Scientist: The target is a ricin B lectin domain-containing protein from Kibdelosporangium: MRRRILAVTALLLLSLTSTAKADPPSPPTGLAYQGRVAHCATKAGEGLFHQVFVQSCTMQGTNANQYWMLYMLHAPDIYQIRNDRGDGTGRCMEVQDASQKDGAGIRAEPCDPRKFNQMWRVNVYEWQPWAYVAVHSGKCLAYNPSGTVWAIQSTCTSSTRWDPIALRP

The starting binder is a nanobody, numbered sequentially along its chain: QVQLVESGGGLVQAGGSLRLSCAASGSISSIYVVGWYRQAPGKERELVAAIILSSGFIYYADSVKGRFTISRDNAKNTVYLQMNSLKPEDTAVYYCAALPSSPTGLYWGQGTQVTVSS

Predicted starting complex, target first:
Amino acid sequence: MRRRILAVTALLLLSLTSTAKADPPSPPTGLAYQGRVAHCATKAGEGLFHQVFVQSCTMQGTNANQYWMLYMLHAPDIYQIRNDRGDGTGRCMEVQDASQKDGAGIRAEPCDPRKFNQMWRVNVYEWQPWAYVAVHSGKCLAYNPSGTVWAIQSTCTSSTRWDPIALRP
Amino acid sequence: QVQLVESGGGLVQAGGSLRLSCAASGSISSIYVVGWYRQAPGKERELVAAIILSSGFIYYADSVKGRFTISRDNAKNTVYLQMNSLKPEDTAVYYCAALPSSPTGLYWGQGTQVTVSS
């Protein structure tokens, strides 16, 4: 009886914690510069220090490096921007070195709710596209299409805006 | 409009203390993130401490942990930075800044000079 209870408990825990889920929690969401499907925020690999860059959106939703979702840290509108792969190993957009300068790079670093340079204010009740404001600097997530492919922080303007987009048809 | 006014700067010997104040006025109901920043000549402005008033979350830069304390007096709409065990490297212009919900970006005070003599 005690072993049967433990087995049922272990099975329930494995069902809740392992894989037995039939569906992922939600469809993938990308982050498109000015809503343009040519310009998705993309996490680079370890050899590029998980730096965030911009490339064409993979609209079939098969590129998990383009999955970005908002996870609220502080009500009502302070979030982490998480590359969430659904296994708890997600990385969060972080301004490099907590820089206060325009042009500072963005990396996807291990999520840490105590890092102020991983905190972004987003007013999700405004008309899209949205400003994603780095709380520590007051600067916006930005991209210069005429420059490098790298996402940066920059002084907020009408052009430093992004849309969440569905990546699954 | 939000207006921020810093006070409490001055000249102090190493090991001494100062308390900075940041008084907010105007349309302050949308302010719930307040930070203290400092800038020494020729250096980049850096975040020193911040408070998220809605949750009580407090951030300190590593260089000031254990020496500086950020706090708020809700009745006075004032945020304080208590600076203890001051070092010459703490010499800078100190700014408070608020991040309102709109318009985007930080609203800055005028700054107050802190000078720590050795």
């Amino acid at each position: 009886m005690r072993r049967r209870i433990l087995a049922v408990t272990a099975l329930l825990l494995l069902s809740l914690t392992s894989t037995a889920k039939a569906d992922p929690p939600s469809p993938p969401t990308g982050l498109a510069y000015q809503g343009r499907v040519a310009h998705c925020a993309t996490k680079a690999g370890e050899g590029l220090f998980h730096q965030v860059f911009v490339q064409s959106c993979t609209m079939q939703g098969t590129n998990a490096n383009q999955y970005w979702m908002l996870y609220m840290l502080h009500a009502p509108d302070i979030y982490q921007i998480r590359n969430d792969r659904g296994d708890g190993t997600g990385r969060c957009m972080e301004v490099q070195d907590a820089s206060q300068k325009d042009g500072a790079g963005i990396r996807a670093e291990p999520c840490d709710p105590r890092k102020f340079n991983q905190m972004w204010r987003v007013n999700v009740y405004e008309w899209q596209p949205w400003a994603y404001v780095a709380v520590h600097s007051g600067k916006c997530l930005a991209y210069n299409p005429s420059g490098t492919v790298w996402a940066i922080q920059s002084t907020c303007t009408s052009s430093t805006r992004w849309d969440p987009i569905a990546l699954r048809p | 409009q939000v207006q921020l006014v810093e006070s409490g700067g001055g000249l102090v010997q190493a090991g001494g203390s100062l308390r900075l104040s940041c008084a907010a006025s105007g349309s302050i109901s949308s302010i719930y993130v307040v930070g203290w920043y400092r800038q020494a000549p020729g250096k980049e402005r850096e975040l020193v401490a911040a408070i998220i008033l809605s949750s009580g979350f407090i951030y300190y830069a590593d260089s000031v942990k254990g020496r500086f304390t950020i706090s708020r007096d809700n009745a006075k709409n004032t945020v304080y930075l208590q600076m203890n065990s001051l070092k010459p490297e703490d010499t800078a212009v100190y700014y408070c800044a608020a991040l309102p919900s709109s318009p985007t970006g930080l609203y800055w005070g005028q700054g107050t000079q802190v000078t720590v003599s050795s």

Where do they meet?

Colleague: The binder's CDR2 lies against target H74, I78 and F116, and its CDR1 against target P76, D77 and R121. CDR3 runs from target R121 to the V133–G138 loop, while the framework reaches target Q100, K101, F116 and H136. All structures and binding changes here come from prediction, not laboratory measurement.

Scientist: Binder F57 rests against target H74, R114, F116 and M119, and binder S101 grazes target D77 and R121. If I introduce F57M+S101E, does predicted binding go down?

Colleague: Yes, it drops sharply, and the mutant has no reliable docked position. Losing a broad ring could hurt, as could placing an acid near target D77. The starting design remains the incumbent.

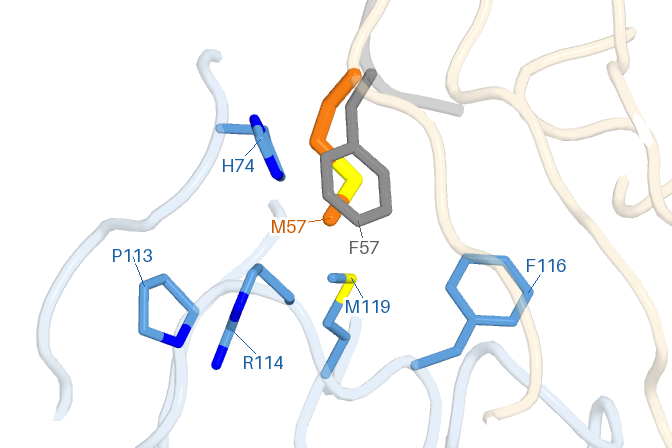
F57M beside target H74, R114, F116 and M119, with the old side chain gray, the new one orange and target residues blue. Here and below, any dashes link polar atoms that lie close in one sampled model; only those that persist from model to model count as bonds in the text.

Scientist: Binder Y59 leans on target F116. Might Y59K+S101G, which also removes that lightly touching serine, make a weaker binder?

Colleague: Yes, a much weaker one is predicted, again without a trustworthy pose. Lysine may be a poor substitute for an aromatic partner, though the glycine could contribute.

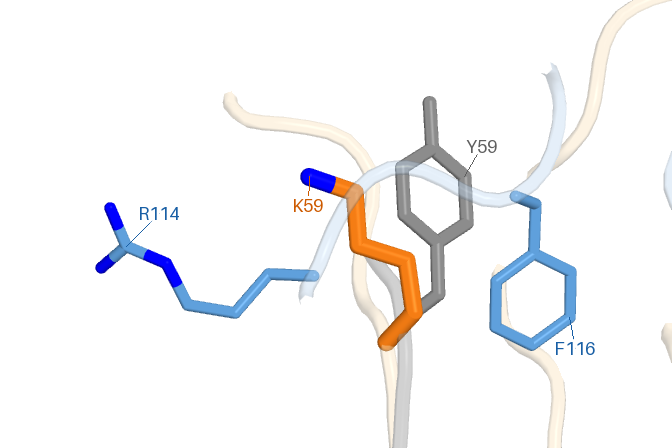
Y59K beside target R114 and F116.

Scientist: Binder I52 nestles against target H74, I78 and F116, S54 hydrogen-bonds to the target A75 backbone, and L106 lies on target S137 and G138. Does I52M+S54W+L106Y bind more tightly than the incumbent?

Colleague: No, far less tightly in the model, and its placement is uncertain. Tryptophan lacks serine's hydroxyl and may crowd CDR2, but any of these mutations could be responsible.

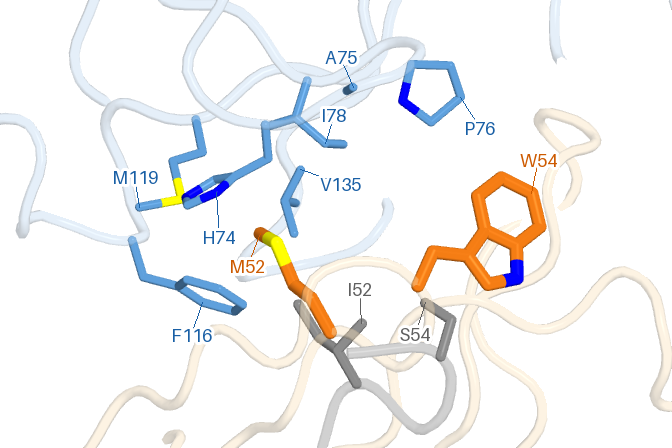
I52M and S54W near target H74, A75, I78 and F116.

Scientist: Binder L99 and P100 make backbone hydrogen bonds to target R121, and L99 also presses on target R121 and V135. Binder G105 skims target G138. Is L99F+P100A+G105L a worse binder?

Colleague: Yes, it is predicted to bind worse. F99 meets target V135 and G138, but A100 and L105 make only glancing contact. The bonds to target R121 disappear, binder L106 leaves its site and binder F57 loses target F116. Together the mutations probably reshape CDR3.

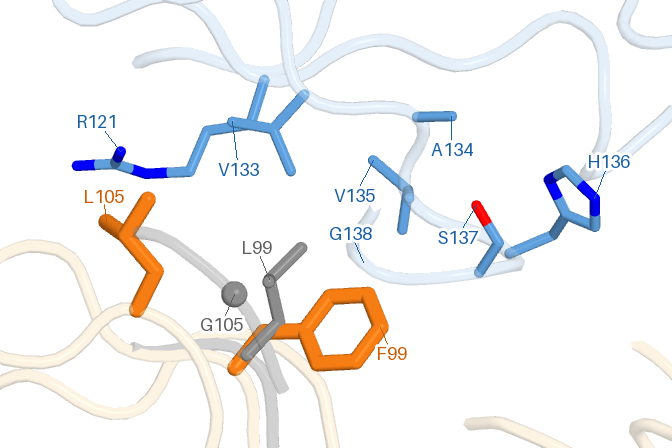
L99F and G105L near target R121, V135 and G138.

Scientist: Binder V33 lightly touches target I78, F116, R121 and V135, and binder A50 sits against target F116. Changing L99 beside target R121 and V135 too, what's the effect of V33M+A50K+L99F?

Colleague: Negative, strongly so, in the prediction. No convincing complex forms. Each replacement is larger, so crowding is plausible, and lysine may bury a charge against target F116.

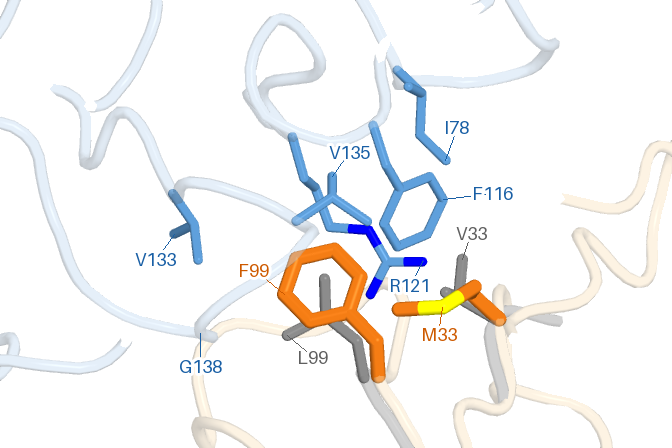
L99F and V33M laid onto the earlier design's pose, near target I78, F116, R121 and V135.

Scientist: Binder L106 lies along target S137 and G138. Explain briefly how L106F changes binding.

Colleague: It boosts predicted binding, making this mutant the incumbent. F106 keeps those contacts and adds target H136. A flat ring probably covers this small-residue loop better than leucine does. Meanwhile binder S101 gains a backbone bond to target R121, L99 loses its own, and Y32 stops resting on that arginine.

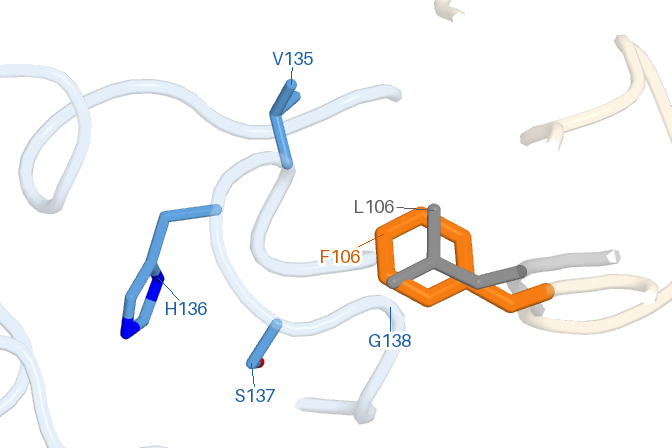
L106F against target H136, S137 and G138.

Scientist: Binder S102 just brushes target R121, and F106 now covers target H136 through G138. If I introduce S102K+F106L, does binding go down?

Colleague: Yes, the prediction drops steeply. Leucine gives up target H136, and K102 still only brushes target R121. Undoing the previous gain probably costs something, and like-charge repulsion may add to it.

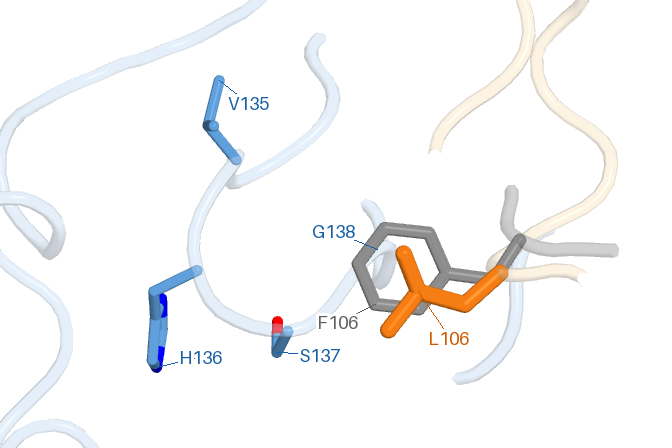
F106L against target H136, S137 and G138.

Scientist: Binder G105 is only in faint contact with target G138. Could you tell me whether G105S weakens the binder?

Colleague: It does, according to the model. Serine finds no lasting partner. The contacts explain little, but CDR3 may need glycine's backbone freedom here.

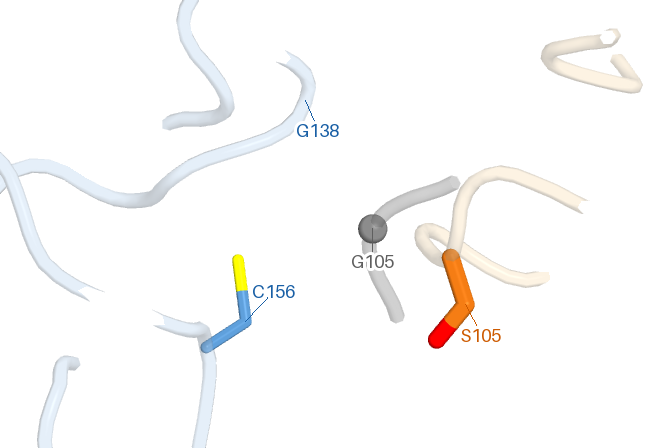
G105S near target G138 and C156.

Scientist: Binder S55 sits against target H74 and hydrogen-bonds to it. Does S55H bind more tightly than the incumbent?

Colleague: No, much less tightly by prediction, with no dependable pose. This mutation stands alone, so the loss belongs to it. A small hydroxyl probably fits beside target H74 where a ring cannot.

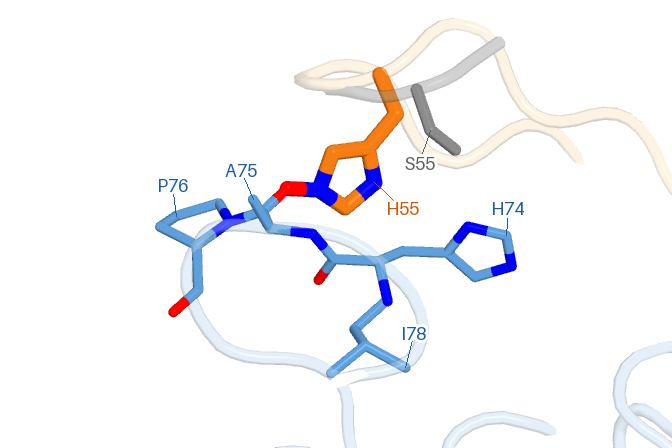
S55H beside target H74, A75 and P76.

Scientist: Binder Y32 rests on target P76 and D77, the binder S101 backbone bonds to target R121, and binder T104 has no stable contact. Is Y32A+S101R+T104N worse than the incumbent?

Colleague: No, it is predicted to bind better and becomes the incumbent. R101 takes over target P76 and D77, forming a salt bridge with the aspartate. A32 only grazes target R121, and N104 grazes target R121 and V133. Binder S102 gains a backbone bond to target R121, and P103 reaches target R161. Removing tyrosine may make room for a better-matched charge, though the credit is shared.

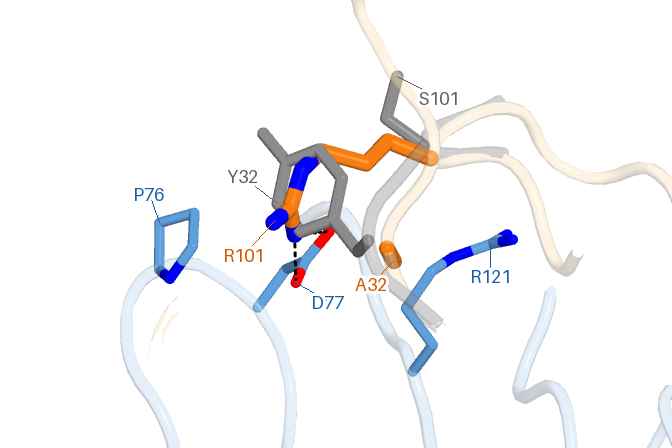
S101R and Y32A near target P76, D77 and R121.

Scientist: With binder S102 bonded to target R121 and binder P103 against target R161, what's the effect of S102D+P103R?

Colleague: Positive, as modelled, so this is the new incumbent. R103 now supplies the backbone bond to target R121, which D102 scarcely contacts. Binder N104 gains a hydrogen bond to target R121 and contact with target A131, while binder L99 reaches target V133. Replacing proline may let the loop settle differently, but the aspartate's part cannot be separated.

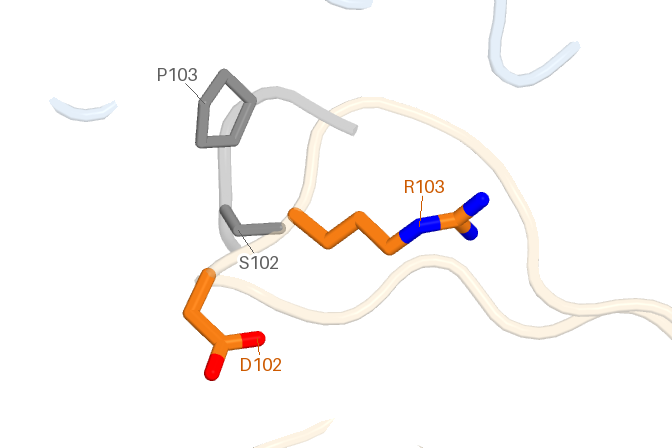
P103R and S102D, with the old binder laid onto the new pose and no target residue close enough to be drawn.

Scientist: Binder A32 skims target R121, and F106 lies on target S137 and G138. How does A32I+F106G change binding?

Colleague: It badly erodes predicted binding. I32 gains contact with target I78 and R121, but G106 holds nothing steadily, and binder L99 and N104 both lose target V133. Removing the ring may loosen this end of CDR3, although isoleucine could also disturb it.

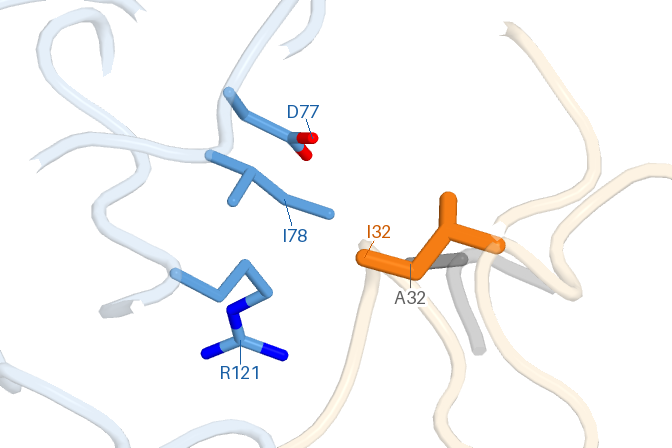
A32I near target D77, I78 and R121.

Scientist: Binder R101 lies against target P76 and salt-bridges target D77, while F106 covers target S137 and G138. If I introduce R101S+F106Y, does binding go down?

Colleague: Yes, the computed drop is large. S101 hydrogen-bonds to target D77 and, through its backbone, target R121. Y106 keeps the ring's contacts and bonds to the target V135 backbone. Those bonds apparently cannot offset the lost charge pair, the cost of burying a hydroxyl, or both.

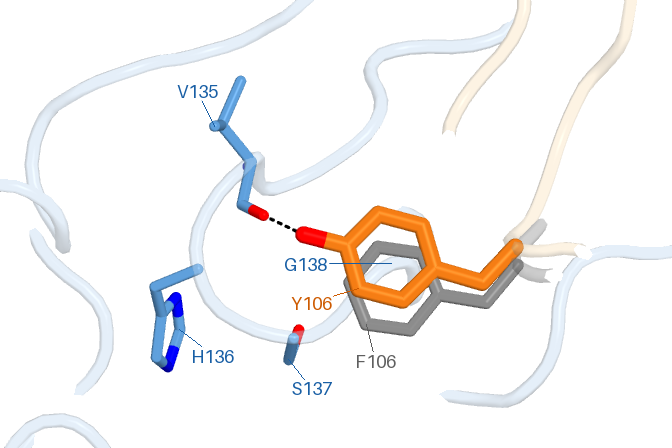
F106Y against target V135 through G138.

Scientist: Binder R103 bonds to target R121 through its backbone. I wonder whether R103Y makes the binder weaker.

Colleague: Yes, weaker in the prediction. Y103 lies against target D77, R121 and N123 and hydrogen-bonds to D77. However, the backbone bond goes, and binder R101 loses its close fit against target D77. Tyrosine may be competing for that aspartate.

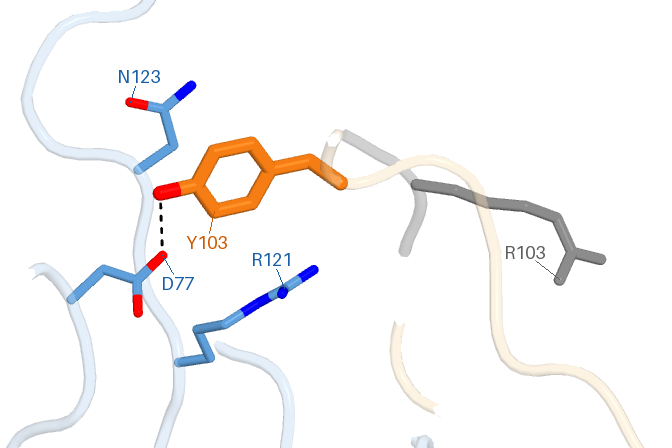
R103Y near target D77, R121 and N123.

Scientist: Binder A50 meets target F116, and S54 bonds to the target A75 backbone. Binder N104 bonds to target R121 and touches target A131, V133 and C156. Does A50S+S54T+N104V bind more tightly than the incumbent?

Colleague: No, it is expected to bind far less tightly and cannot be placed reliably. Valine cannot make asparagine's side-chain hydrogen bonds, though added polarity at binder position 50 or branching at 54 might also matter.

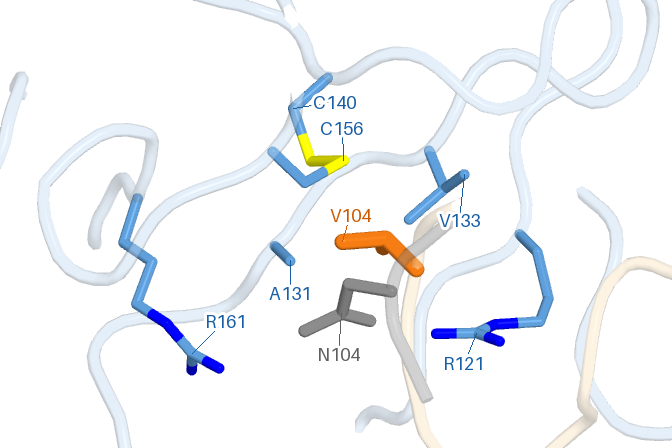
N104V laid onto the earlier design's pose, near target R121, A131, V133 and C156.

Scientist: Binder F57 and Y59 both contact target F116, with F57 also reaching target H74, R114 and M119. Binder L99 touches target R121, V133 and V135. Is F57L+Y59M+L99G a worse binder?

Colleague: Yes, far worse by prediction. L57 keeps only target H74 and F116, M59 retains target F116, and G99 has no steady partner. Binder L47 also loses target F116, and binder E44 trades its salt bridge with target K101 for hydrogen bonds nearby. Thinner hydrophobic coverage is a likely cause.

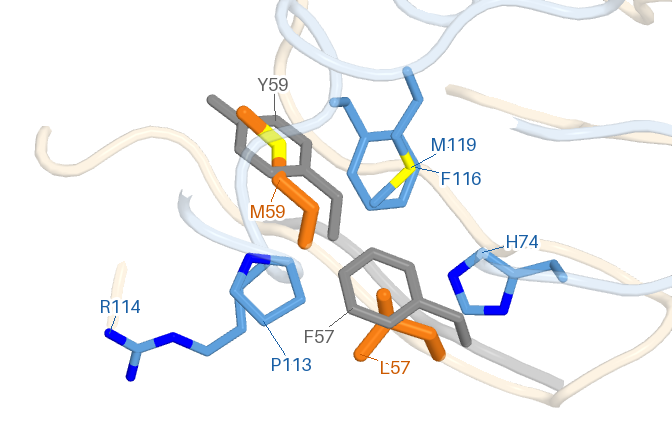
F57L and Y59M near target H74, R114, F116 and M119.

Scientist: Take binder F57 in that same patch, R101 at target P76 and D77, and F106 on target S137 and G138. What's the effect of F57Y+R101S+F106Y?

Colleague: Negative, by a wide predicted margin. Y57 preserves the ring's contacts and adds a bond to the target R114 backbone, while S101 and Y106 behave as before. That pair already fares badly alone, so F57Y offers no rescue, but is not shown to be harmful.

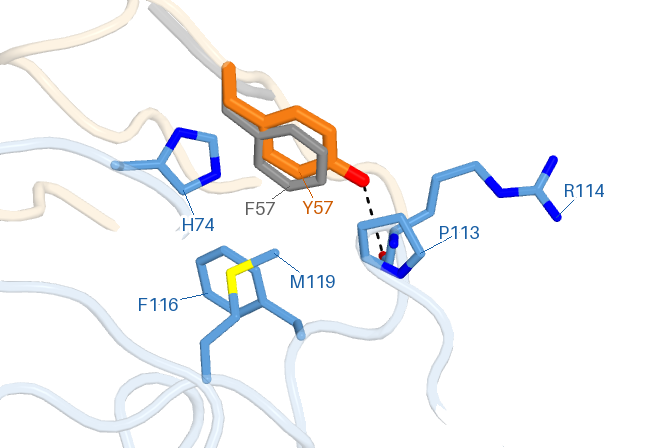
F57Y near target H74, R114, F116 and M119.

Scientist: Starting again from binder R101's salt bridge to target D77 and F106's contact with target S137 and G138, explain briefly how R101S+F106L changes binding.

Colleague: It erodes predicted binding, though less than R101S+F106Y does. S101 hydrogen-bonds to target D77 without the charge pairing, and L106 keeps target S137 and G138. The comparison suggests that tyrosine suits this spot less than leucine, despite its extra bond.

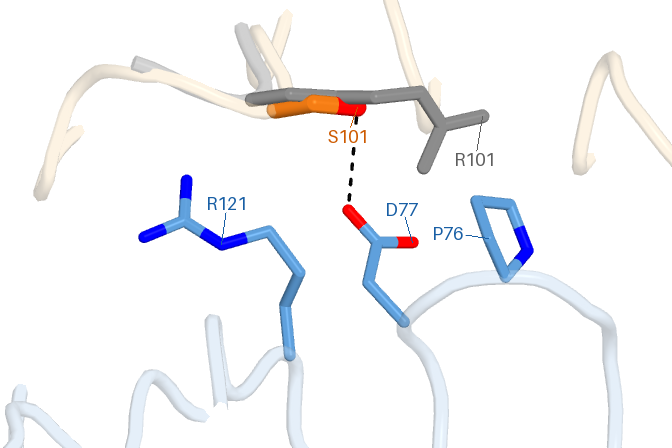
R101S near target P76, D77 and R121.

Scientist: Which design is best overall?

Colleague: The incumbent carrying Y32A+S101R+S102D+P103R+T104N+L106F. It is predicted to bind far better than the start, with a confidently modelled interface: QVQLVESGGGLVQAGGSLRLSCAASGSISSIAVVGWYRQAPGKERELVAAIILSSGFIYYADSVKGRFTISRDNAKNTVYLQMNSLKPEDTAVYYCAALPRDRNGFYWGQGTQVTVSS

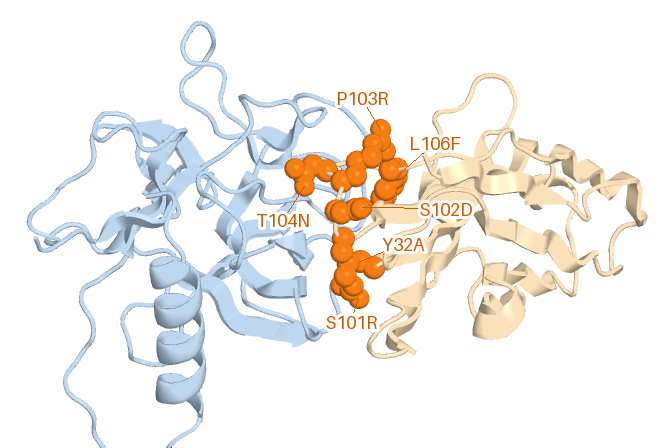
The whole final complex, with the target pale blue, the binder pale orange and side chains that differ from the start as orange spheres.

Scientist: So what does this target want from a binder?

Colleague: The predictions favor hydrophobic cover around target F116 and H74, supplied by binder L47, A50, I52, F57 and Y59, with small hydroxyls at binder 54 and 55. Binder Y37 and E44 add framework contacts at target Q100, H136 and K101.

In CDR3, they favor R101 paired with target D77, alongside a small residue at binder 32. Target R121 takes hydrogen bonds from the binder P100 and R103 backbones and from N104, while binder L99 covers target V133 and V135. Binder 106 does best with phenylalanine over target S137 and G138, preceded by glycine.

They disfavor histidine at binder 55, tyrosine at 103 and serine at 105, each tested alone. Evidence from combined mutations also warns against thinning the aromatic patch, giving up the salt bridge to target D77, or putting tyrosine or glycine at binder 106. An extra hydrogen bond does not guarantee better predicted binding.